# Side-chain changes in a minibinder against a Burkholderia carrier domain

The site on this carrier domain-containing protein from Burkholderia poses a problem of mixed chemistry. Phenylalanine and leucine side chains lie beside serines and an aspartate, so a binder has to cover greasy surface without leaving the neighboring polar groups short of hydrogen-bond partners. The design that faces this site is a helical minibinder of 73 residues. All structures and outcomes described here are computed, and none has been confirmed by experiment.

Target sequence: MGQNSSRVGAAVPLPVPETDNSVAPRTETVIAEIWREVLEVPEVRAQDNFFDLGGHSILLSVVGEHIARRLGKSVALLDMFSHPTVRALARHVDQIPEESADDHAG

Starting design: PGEEFYELLKLLKEFRKDGLENPANAAAEYLVMVYVDELGPGEMQPYYDKLVNRGEFVTDKEMDEIIKILEAA

Structure prediction before any mutation:
């Protein structure tokens, strides 16, 4: 995006130090937050498996709705079974094209 | 049932092969719900009751029967 609020605090935030060819850190963080809320567990790590943390198929539908709202991406249920860790799901979500940015639902 | 149904059935078998009981039971629960919704309960009724109504895990033998019924759909 070319336009930013350059009037106040225009300094670029520090670049995030990256592990190579990794998923976007924001996607992993958001998914981990969603899983903590949905599963009611205190901590979710990138390698944790949704089903080992107590996840069920009904909860995956809830997770999918949160992903759509927070990240603007529609994830199929099958894909969430295929990518059951935070890291794997985040990598998959990053490959999904973002839907229209202005969720112009009327 | 649609293509997604058979793809998830394939994943269910992979989960079992890999010894991943929790995702296998979650996939079976979903597929059993879809089966009953689209085709009626029939021979799936006891597994629907166990997985969906009571939220219980199925045994290995019960999972074999579920998969056999799903494959015949």
């Amino acid at each position: 995006m070319g336009q930013n609020s350059s009037r106040v605090g225009a300094a670029v935030p520090l670049p995030v130090p990256e592990t190579d060819n990794s998923v976007a850190p924001r996607t992993e963080t958001v998914i981990a937050e969603i899983w903590r809320e949905v599963l009611e567990v205190p901590e979710v790590r990138a390698q944790d498996n949704f089903f080992d943390l107590g996840g069920h198929s009904i909860l995956l539908s809830v997770v999918g709705e949160h992903i759509a709202r927070r990240l603007g991406k529609s994830v199929a249920l099958l894909d969430m079974f295929s990518h059951p860790t935070v890291r794997a799901l985040a990598r998959h979500v990053d490959q999904i094209p973002e839907e229209s940015a202005d969720d112009h639902a009327g | 049932p649609g293509e997604e149904f058979y793809e998830l059935l394939k994943l269910l078998k992979e989960f079992r092969k890999d010894g991943l009981e929790n995702p296998a039971n979650a996939a079976a629960e979903y597929l059993v719900m879809v089966y009953v919704d689209e085709l009626g309960p029939g021979e799936m009724q006891p597994y629907y009751d166990k997985l969906v109504n009571r939220g219980e895990f199925v045994t290995d033998k019960e999972m074999d029967e579920i998969i056999k019924i799903l494959e015949a759909a």

The starting design meets the target with its first two helices. From helix 1, binder Glu4 and Glu7 lie against target Leu78, binder Leu8 and Leu11 touch both target Leu78 and Phe81, and binder Phe15 rests on Phe81. Helix 2 contributes binder Asn22, Pro23, Ala26, Ala27, Glu29 and Tyr30, which together reach target Phe51, Asp52, Ser57, Leu77 and Phe81. Every mutation is in the binder, and each trial is built on and compared with the best design so far.

## 1. Leu8→Tyr

With Leu8→Tyr, the binder is predicted to bind more weakly than the starting design. The original leucine, in helix 1, sits against target Leu78 and Phe81 and gives these nonpolar side chains a nonpolar partner. The variant has no reliable modelled position on the target, so the tyrosine's contacts are unknown. A long, rigid ring may fit poorly in a space that suits leucine. The binder keeps Leu8.

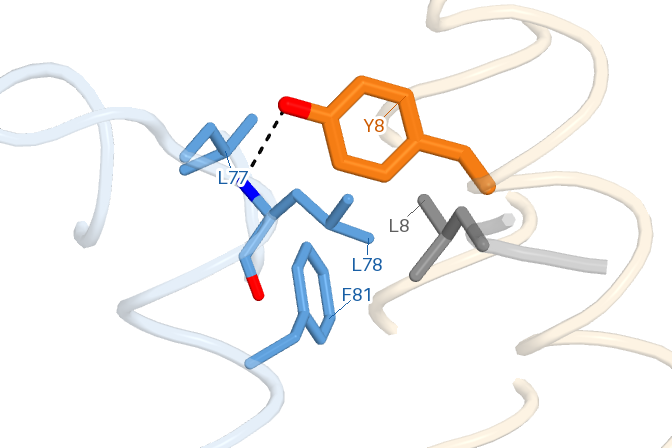
Leu8→Tyr beside target Leu77, Leu78 and Phe81, with the old side chain in gray, the new one in orange and the target's residues in blue. Here and below, any dashes link polar atoms that lie close in one sampled model; the discussion ignores those that don't recur across predictions.

## 2. Tyr30→Ile

Tyr30→Ile greatly reduces predicted binding. In helix 2 of the binder, Tyr30 lies against target Ser57 and Leu77, where polar and nonpolar surface meet. With isoleucine, the calculation finds no dependable arrangement of the complex. Isoleucine is branched close to the backbone and has neither a flat ring nor a polar group, which suggests that hydrophobicity alone is not enough here. The mutation is dropped.

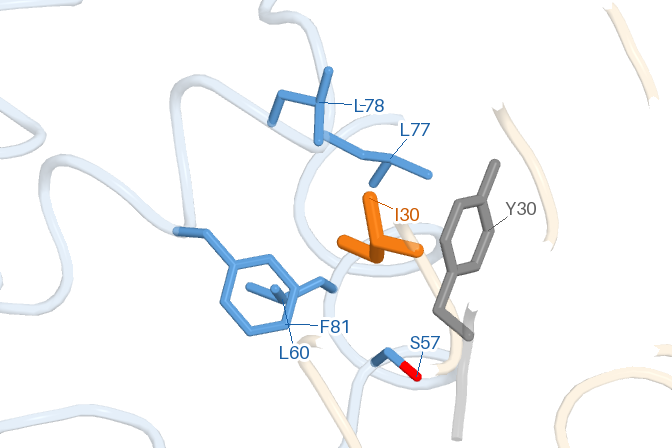
Tyr30→Ile with target Ser57, Leu60, Leu77, Leu78 and Phe81.

## 3. Ala26→Gln

The calculation disfavors Ala26→Gln. The methyl group of binder Ala26, in helix 2, touches both target Phe51 and Phe81, and how the glutamine variant would sit is uncertain. A longer side chain ending in an amide is plausibly too large and too polar for a spot next to these aromatic rings. Alanine stays.

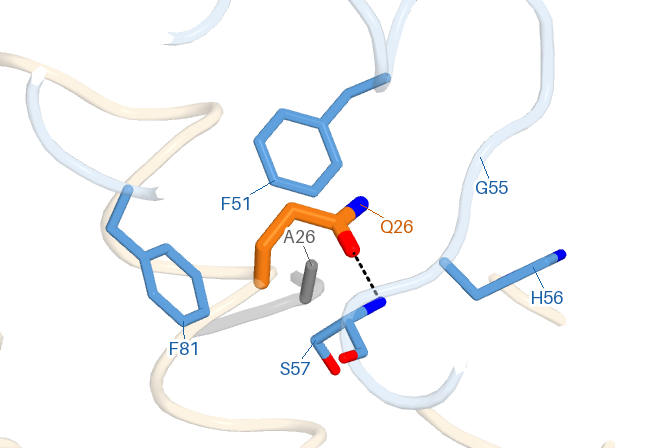
Ala26→Gln with target Phe51, Gly55, His56, Ser57 and Phe81.

## 4. Glu7→Met + Leu8→Phe

Together, Glu7→Met + Leu8→Phe are predicted to be deleterious. Both positions are in helix 1 of the binder, where Glu7 contacts target Leu78 and Leu8 contacts target Leu78 and Phe81. The pair adds hydrophobic bulk facing a hydrophobic patch, yet the complex can no longer be modelled with confidence.

The loss cannot be assigned to either mutation alone. It is consistent with trial 1 in hinting that position 8 accepts an aromatic ring poorly, even one without a hydroxyl. Neither change is kept.

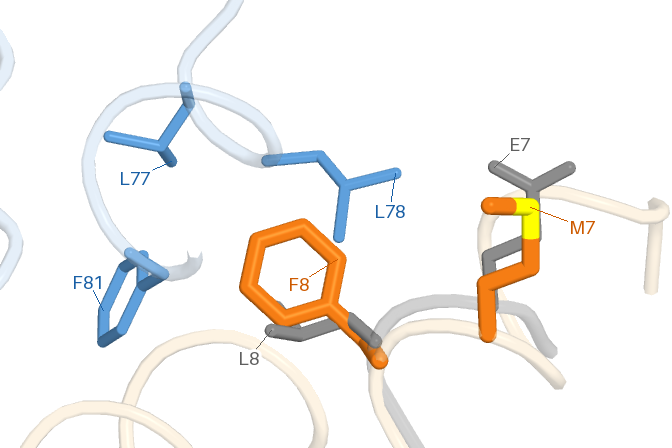
Glu7→Met + Leu8→Phe near target Leu77, Leu78 and Phe81.

## 5. Asn22→Asp

Asn22→Asp is predicted to weaken binding. Binder Asn22, in helix 2, rests on target Phe51 and forms a hydrogen bond with target Asp52. No trustworthy placement emerges for the variant. Aspartate has almost the same shape as asparagine, but it replaces an amide that can donate hydrogen bonds with a negative carboxylate. Loss of the donor and repulsion from target Asp52 are both reasonable explanations, and Asn22 is retained.

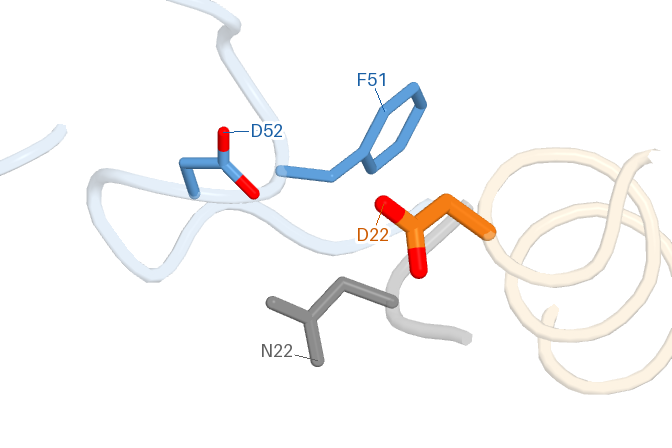
Asn22→Asp beside target Phe51 and Asp52.

## 6. Ala27→Phe

The variant carrying Ala27→Phe is predicted to bind far more weakly. Binder Ala27, in helix 2, touches target Phe81, and the mutation leaves the binder's position on the target unresolved. Aromatic rings often pair well, but only when there is room for both. The likely inference is that helix 2 passes too close to target Phe81 to admit another ring. The mutation is not carried forward.

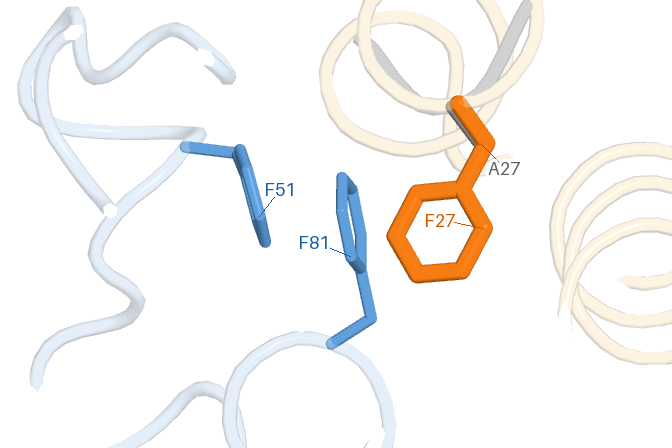
Ala27→Phe near target Phe51 and Phe81, with the variant laid onto the pose of the earlier design.

## 7. Asn22→Ser

Predicted binding is reduced by Asn22→Ser. The asparagine's contacts with target Phe51 and Asp52 give way to a model too uncertain to interpret. Serine is neutral and can donate a hydrogen bond, so the charge repulsion proposed for aspartate cannot explain both results. This position may need a donor with enough reach to meet target Asp52 while still covering Phe51. The starting design remains the best design so far.

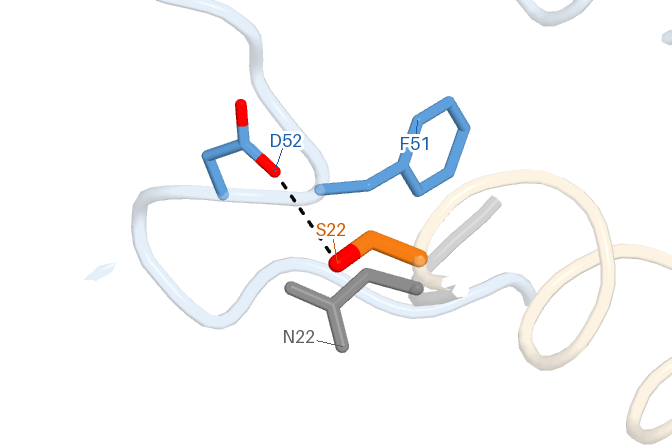
Asn22→Ser beside target Phe51 and Asp52.

## 8. Ala26→Gly

Ala26→Gly is disfavored by the calculation. It removes the methyl group that touches target Phe51 and Phe81, and the binder no longer settles into a well-defined pose. Glycine also tends to destabilize helices, so the cost could lie in the binder's own structure as well as at the interface. Since the larger glutamine also fares worse, alanine appears well matched to this space, and it is kept.

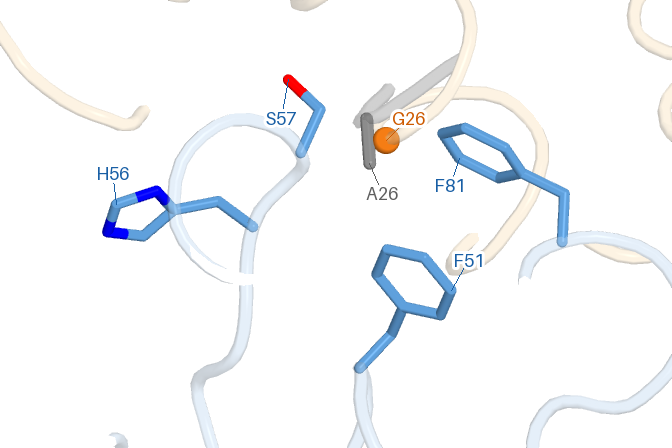
Ala26→Gly with target Phe51, His56, Ser57 and Phe81.

## 9. Tyr30→His

With Tyr30→His, the binder is predicted to bind more tightly. The histidine lies against target Ser57 and Leu77, just as the tyrosine does, so the identity of the partners does not explain the gain. Histidine keeps the flat ring and polar character that isoleucine lacks, in a more compact form that may fit better between a serine and a leucine. This variant becomes the best design so far.

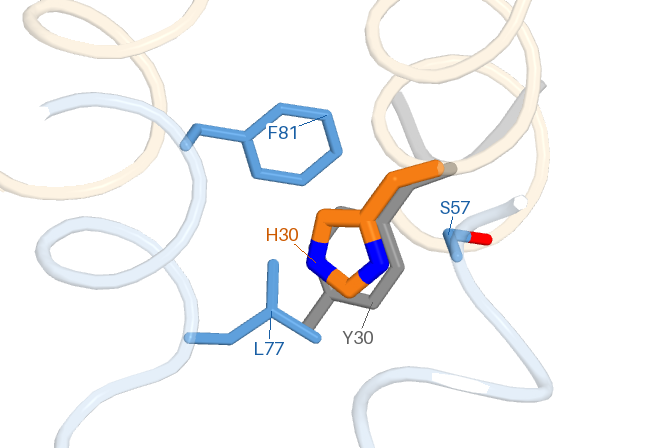
Tyr30→His with target Ser57, Leu77 and Phe81.

## 10. Ala27→Lys

Ala27→Lys, made on the His30 design, is predicted to be strongly deleterious. The alanine touches target Phe81, whereas the lysine variant cannot be placed with any certainty. Lysine is flexible and charged and phenylalanine is rigid and nonpolar, yet both cause large predicted losses here. Their shared property is size, which supports the idea that position 27 has little room. The binder keeps Ala27.

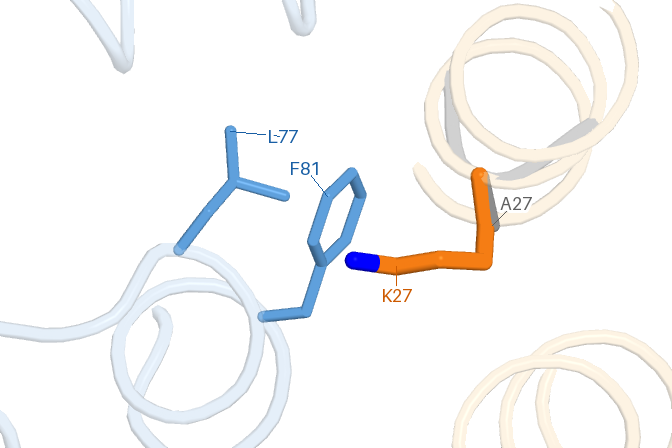
Ala27→Lys near target Leu77 and Phe81, with the variant laid onto the pose of the earlier design.

## 11. Gly2→Ser + Asn22→Gly

For Gly2→Ser + Asn22→Gly, predicted binding is sharply reduced. Binder Gly2 lies in a loop at the start of the chain and has no lasting contact with the target, while binder Asn22 engages target Phe51 and Asp52. The double mutant yields no credible pose.

Removing the side chain at position 22 is the more likely cause, given the results with aspartate and serine, but this trial does not separate it from the change at position 2. Both mutations are discarded.

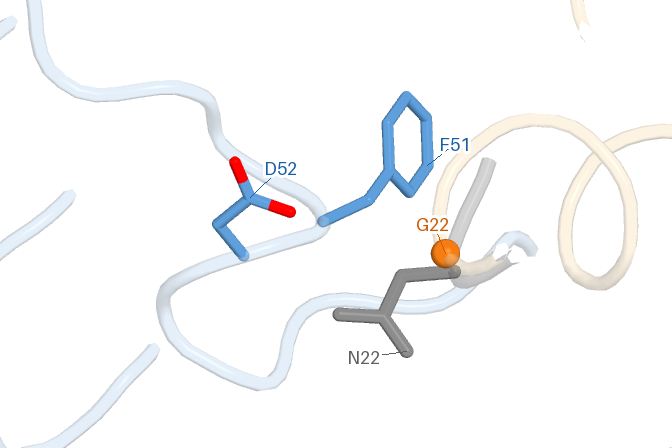
The Asn22→Gly mutation beside target Phe51 and Asp52.

## 12. Phe15→Trp

The calculation favors Phe15→Trp. In helix 1 of the binder, the old and new side chains both rest on target Phe81, and the broader indole of tryptophan may cover that ring more fully.

The interface also shifts elsewhere. Binder Asn22 now lies snugly against target Asp52, and binder His30 gains a hydrogen bond to target Ser57. Meanwhile, binder Ala26 and Ala27 lose touch with target Phe81, and binder Glu29 loses its hydrogen bond to the backbone of Ser57. The predicted benefit may therefore come partly from a reseating of helix 2. Trp15 joins His30 in the best design so far.

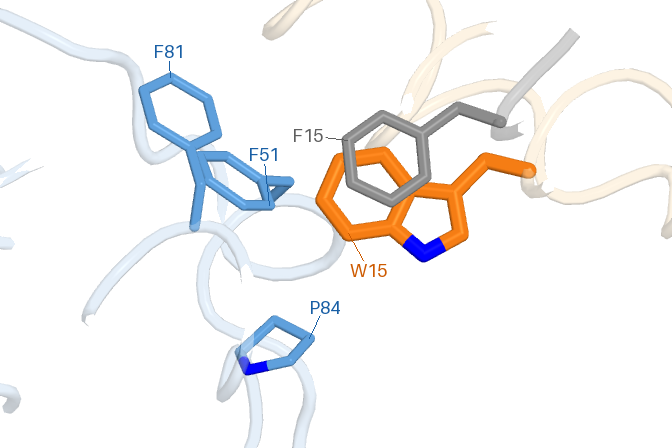
Phe15→Trp with target Phe51, Phe81 and Pro84.

## 13. His30→Ile

His30→Ile is predicted to make binding much weaker. In the best design so far, binder His30 is hydrogen-bonded to target Ser57 and also lies against target Leu77 and Phe81. Isoleucine cannot form that side-chain bond, and the modelled complex again becomes unreliable.

Isoleucine is equally ill-suited in trial 2, where the tyrosine it replaces shows no such bond. A flat ring with some polarity therefore seems to be the broader preference at this position. His30 stays.

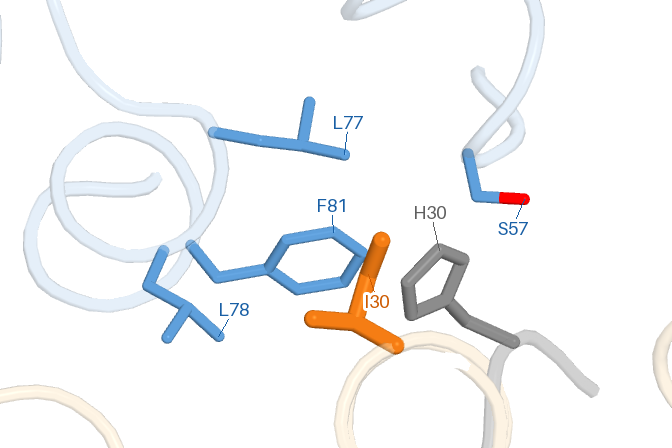
His30→Ile with target Ser57, Leu77, Leu78 and Phe81.

## 14. Glu14→Arg + Pro23→Asn

Predicted binding is improved by Glu14→Arg + Pro23→Asn. Binder position 14, in helix 1, makes no persistent contact with the target as either glutamate or arginine. Binder position 23, in helix 2, touches target Phe51 as either proline or asparagine. These contacts do not account for the improvement.

Arginine makes the binder less negative, while asparagine frees the backbone from the proline ring and adds a polar group. Either effect could contribute, and neither mutation is tested alone. Both are carried forward in the new best design so far.

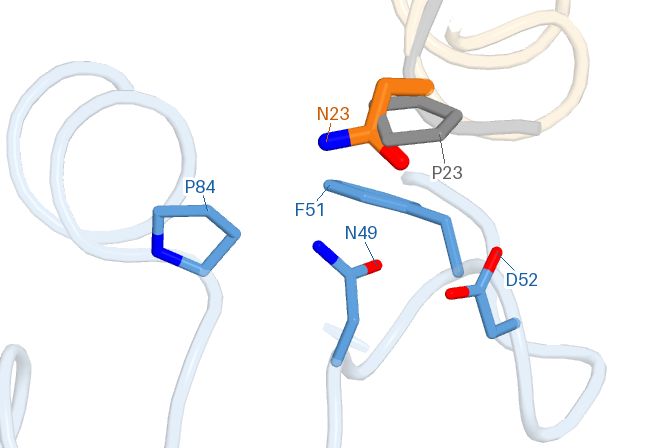
The Pro23→Asn mutation with target Asn49, Phe51, Asp52 and Pro84.

## 15. Glu29→Gln

Glu29→Gln leaves predicted binding essentially unchanged. By this stage binder Glu29, in helix 2, only grazes target His56 and Ser57, and glutamine does the same. The mutation removes a charge while preserving shape, so the result suggests that the charge matters little at this marginal contact. The design retains Glu29.

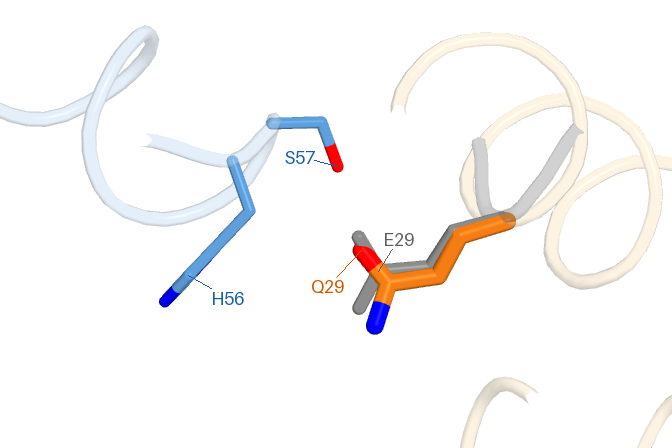
Glu29→Gln beside target His56 and Ser57.

## 16. Glu4→Lys

The Glu4→Lys variant is predicted to bind more weakly. Binder Glu4, early in helix 1, lies against target Leu78, whereas the lysine only brushes it. Target Asp79 is nearby, but no salt bridge to it appears. The looser contact with Leu78 may explain the loss, and a positive charge is also generally less favorable near the start of a helix. Glu4 is kept.

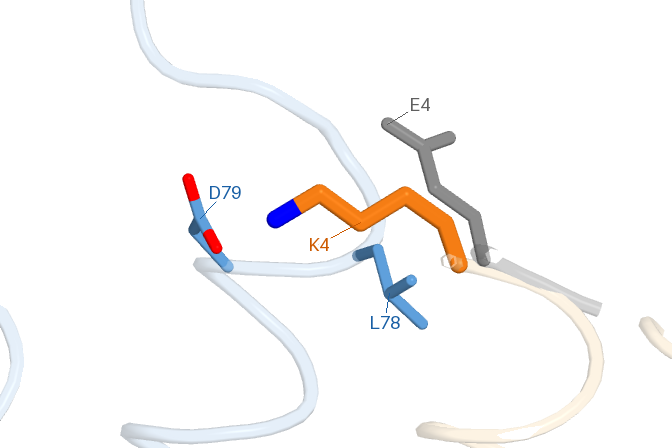
Glu4→Lys near target Leu78 and Asp79.

## 17. Gln45→Glu

Gln45→Glu is predicted to be neutral. Binder position 45 lies in helix 3, and neither side chain makes a sustained contact with the target. Little effect is expected from a change of similar shape away from the interface. The mutation is not adopted.

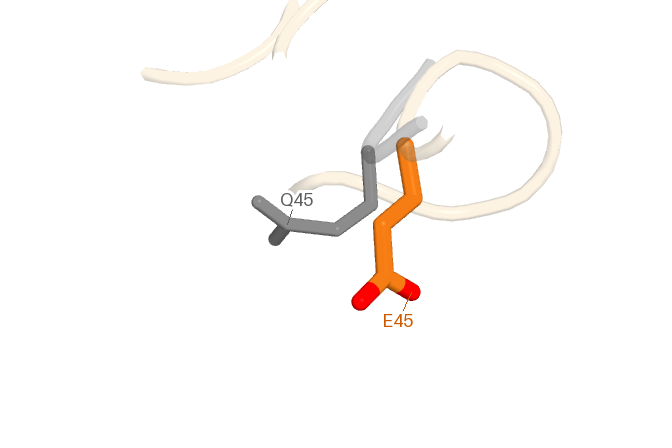
Gln45→Glu, with no target residue close enough to be drawn.

## The best design overall

The best design is the one from trial 14, which differs from the start by Glu14→Arg + Phe15→Trp + Pro23→Asn + Tyr30→His. It is predicted to bind far more tightly than the starting design, and its interface is modelled with confidence.

Final design: PGEEFYELLKLLKRWRKDGLENNANAAAEHLVMVYVDELGPGEMQPYYDKLVNRGEFVTDKEMDEIIKILEAA

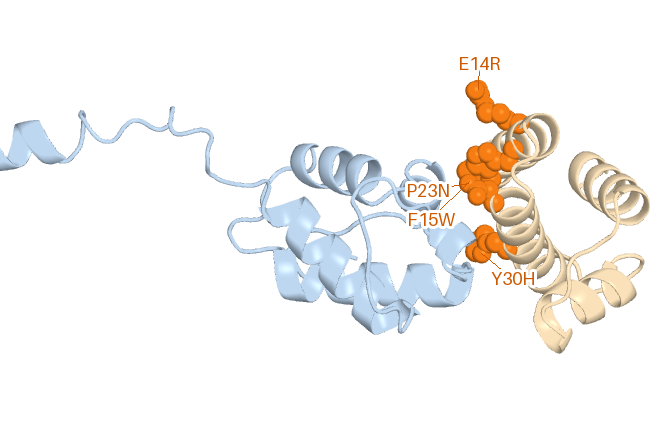
The whole final complex, with the target in pale blue, the binder in pale orange and the side chains that differ from the start as orange spheres.

## What this target wants from a binder

The predictions favor a nonpolar cover over target Phe81, supplied by binder Leu8, Leu11 and Trp15. Tryptophan is preferred to phenylalanine at position 15, while both variants with an aromatic ring at position 8 are disfavored. Binder Glu4 and Glu7 extend the interface over target Leu78.

On helix 2, the predictions favor polar side chains that combine close contact with a hydrogen bond. Binder Asn22 does this with target Phe51 and Asp52, and binder His30 bonds to target Ser57 while lying against Leu77 and Phe81. Between them, small alanines are preferred at positions 26 and 27. Binder Asn23 also touches target Phe51, although it is favored only as part of a pair with Arg14.

The changes to avoid, according to the calculation, are isoleucine at position 30, large side chains at 27, glutamine or glycine at 26, an acidic or shortened side chain at 22, and lysine at 4. Conservative swaps at positions 29 and 45 make little predicted difference.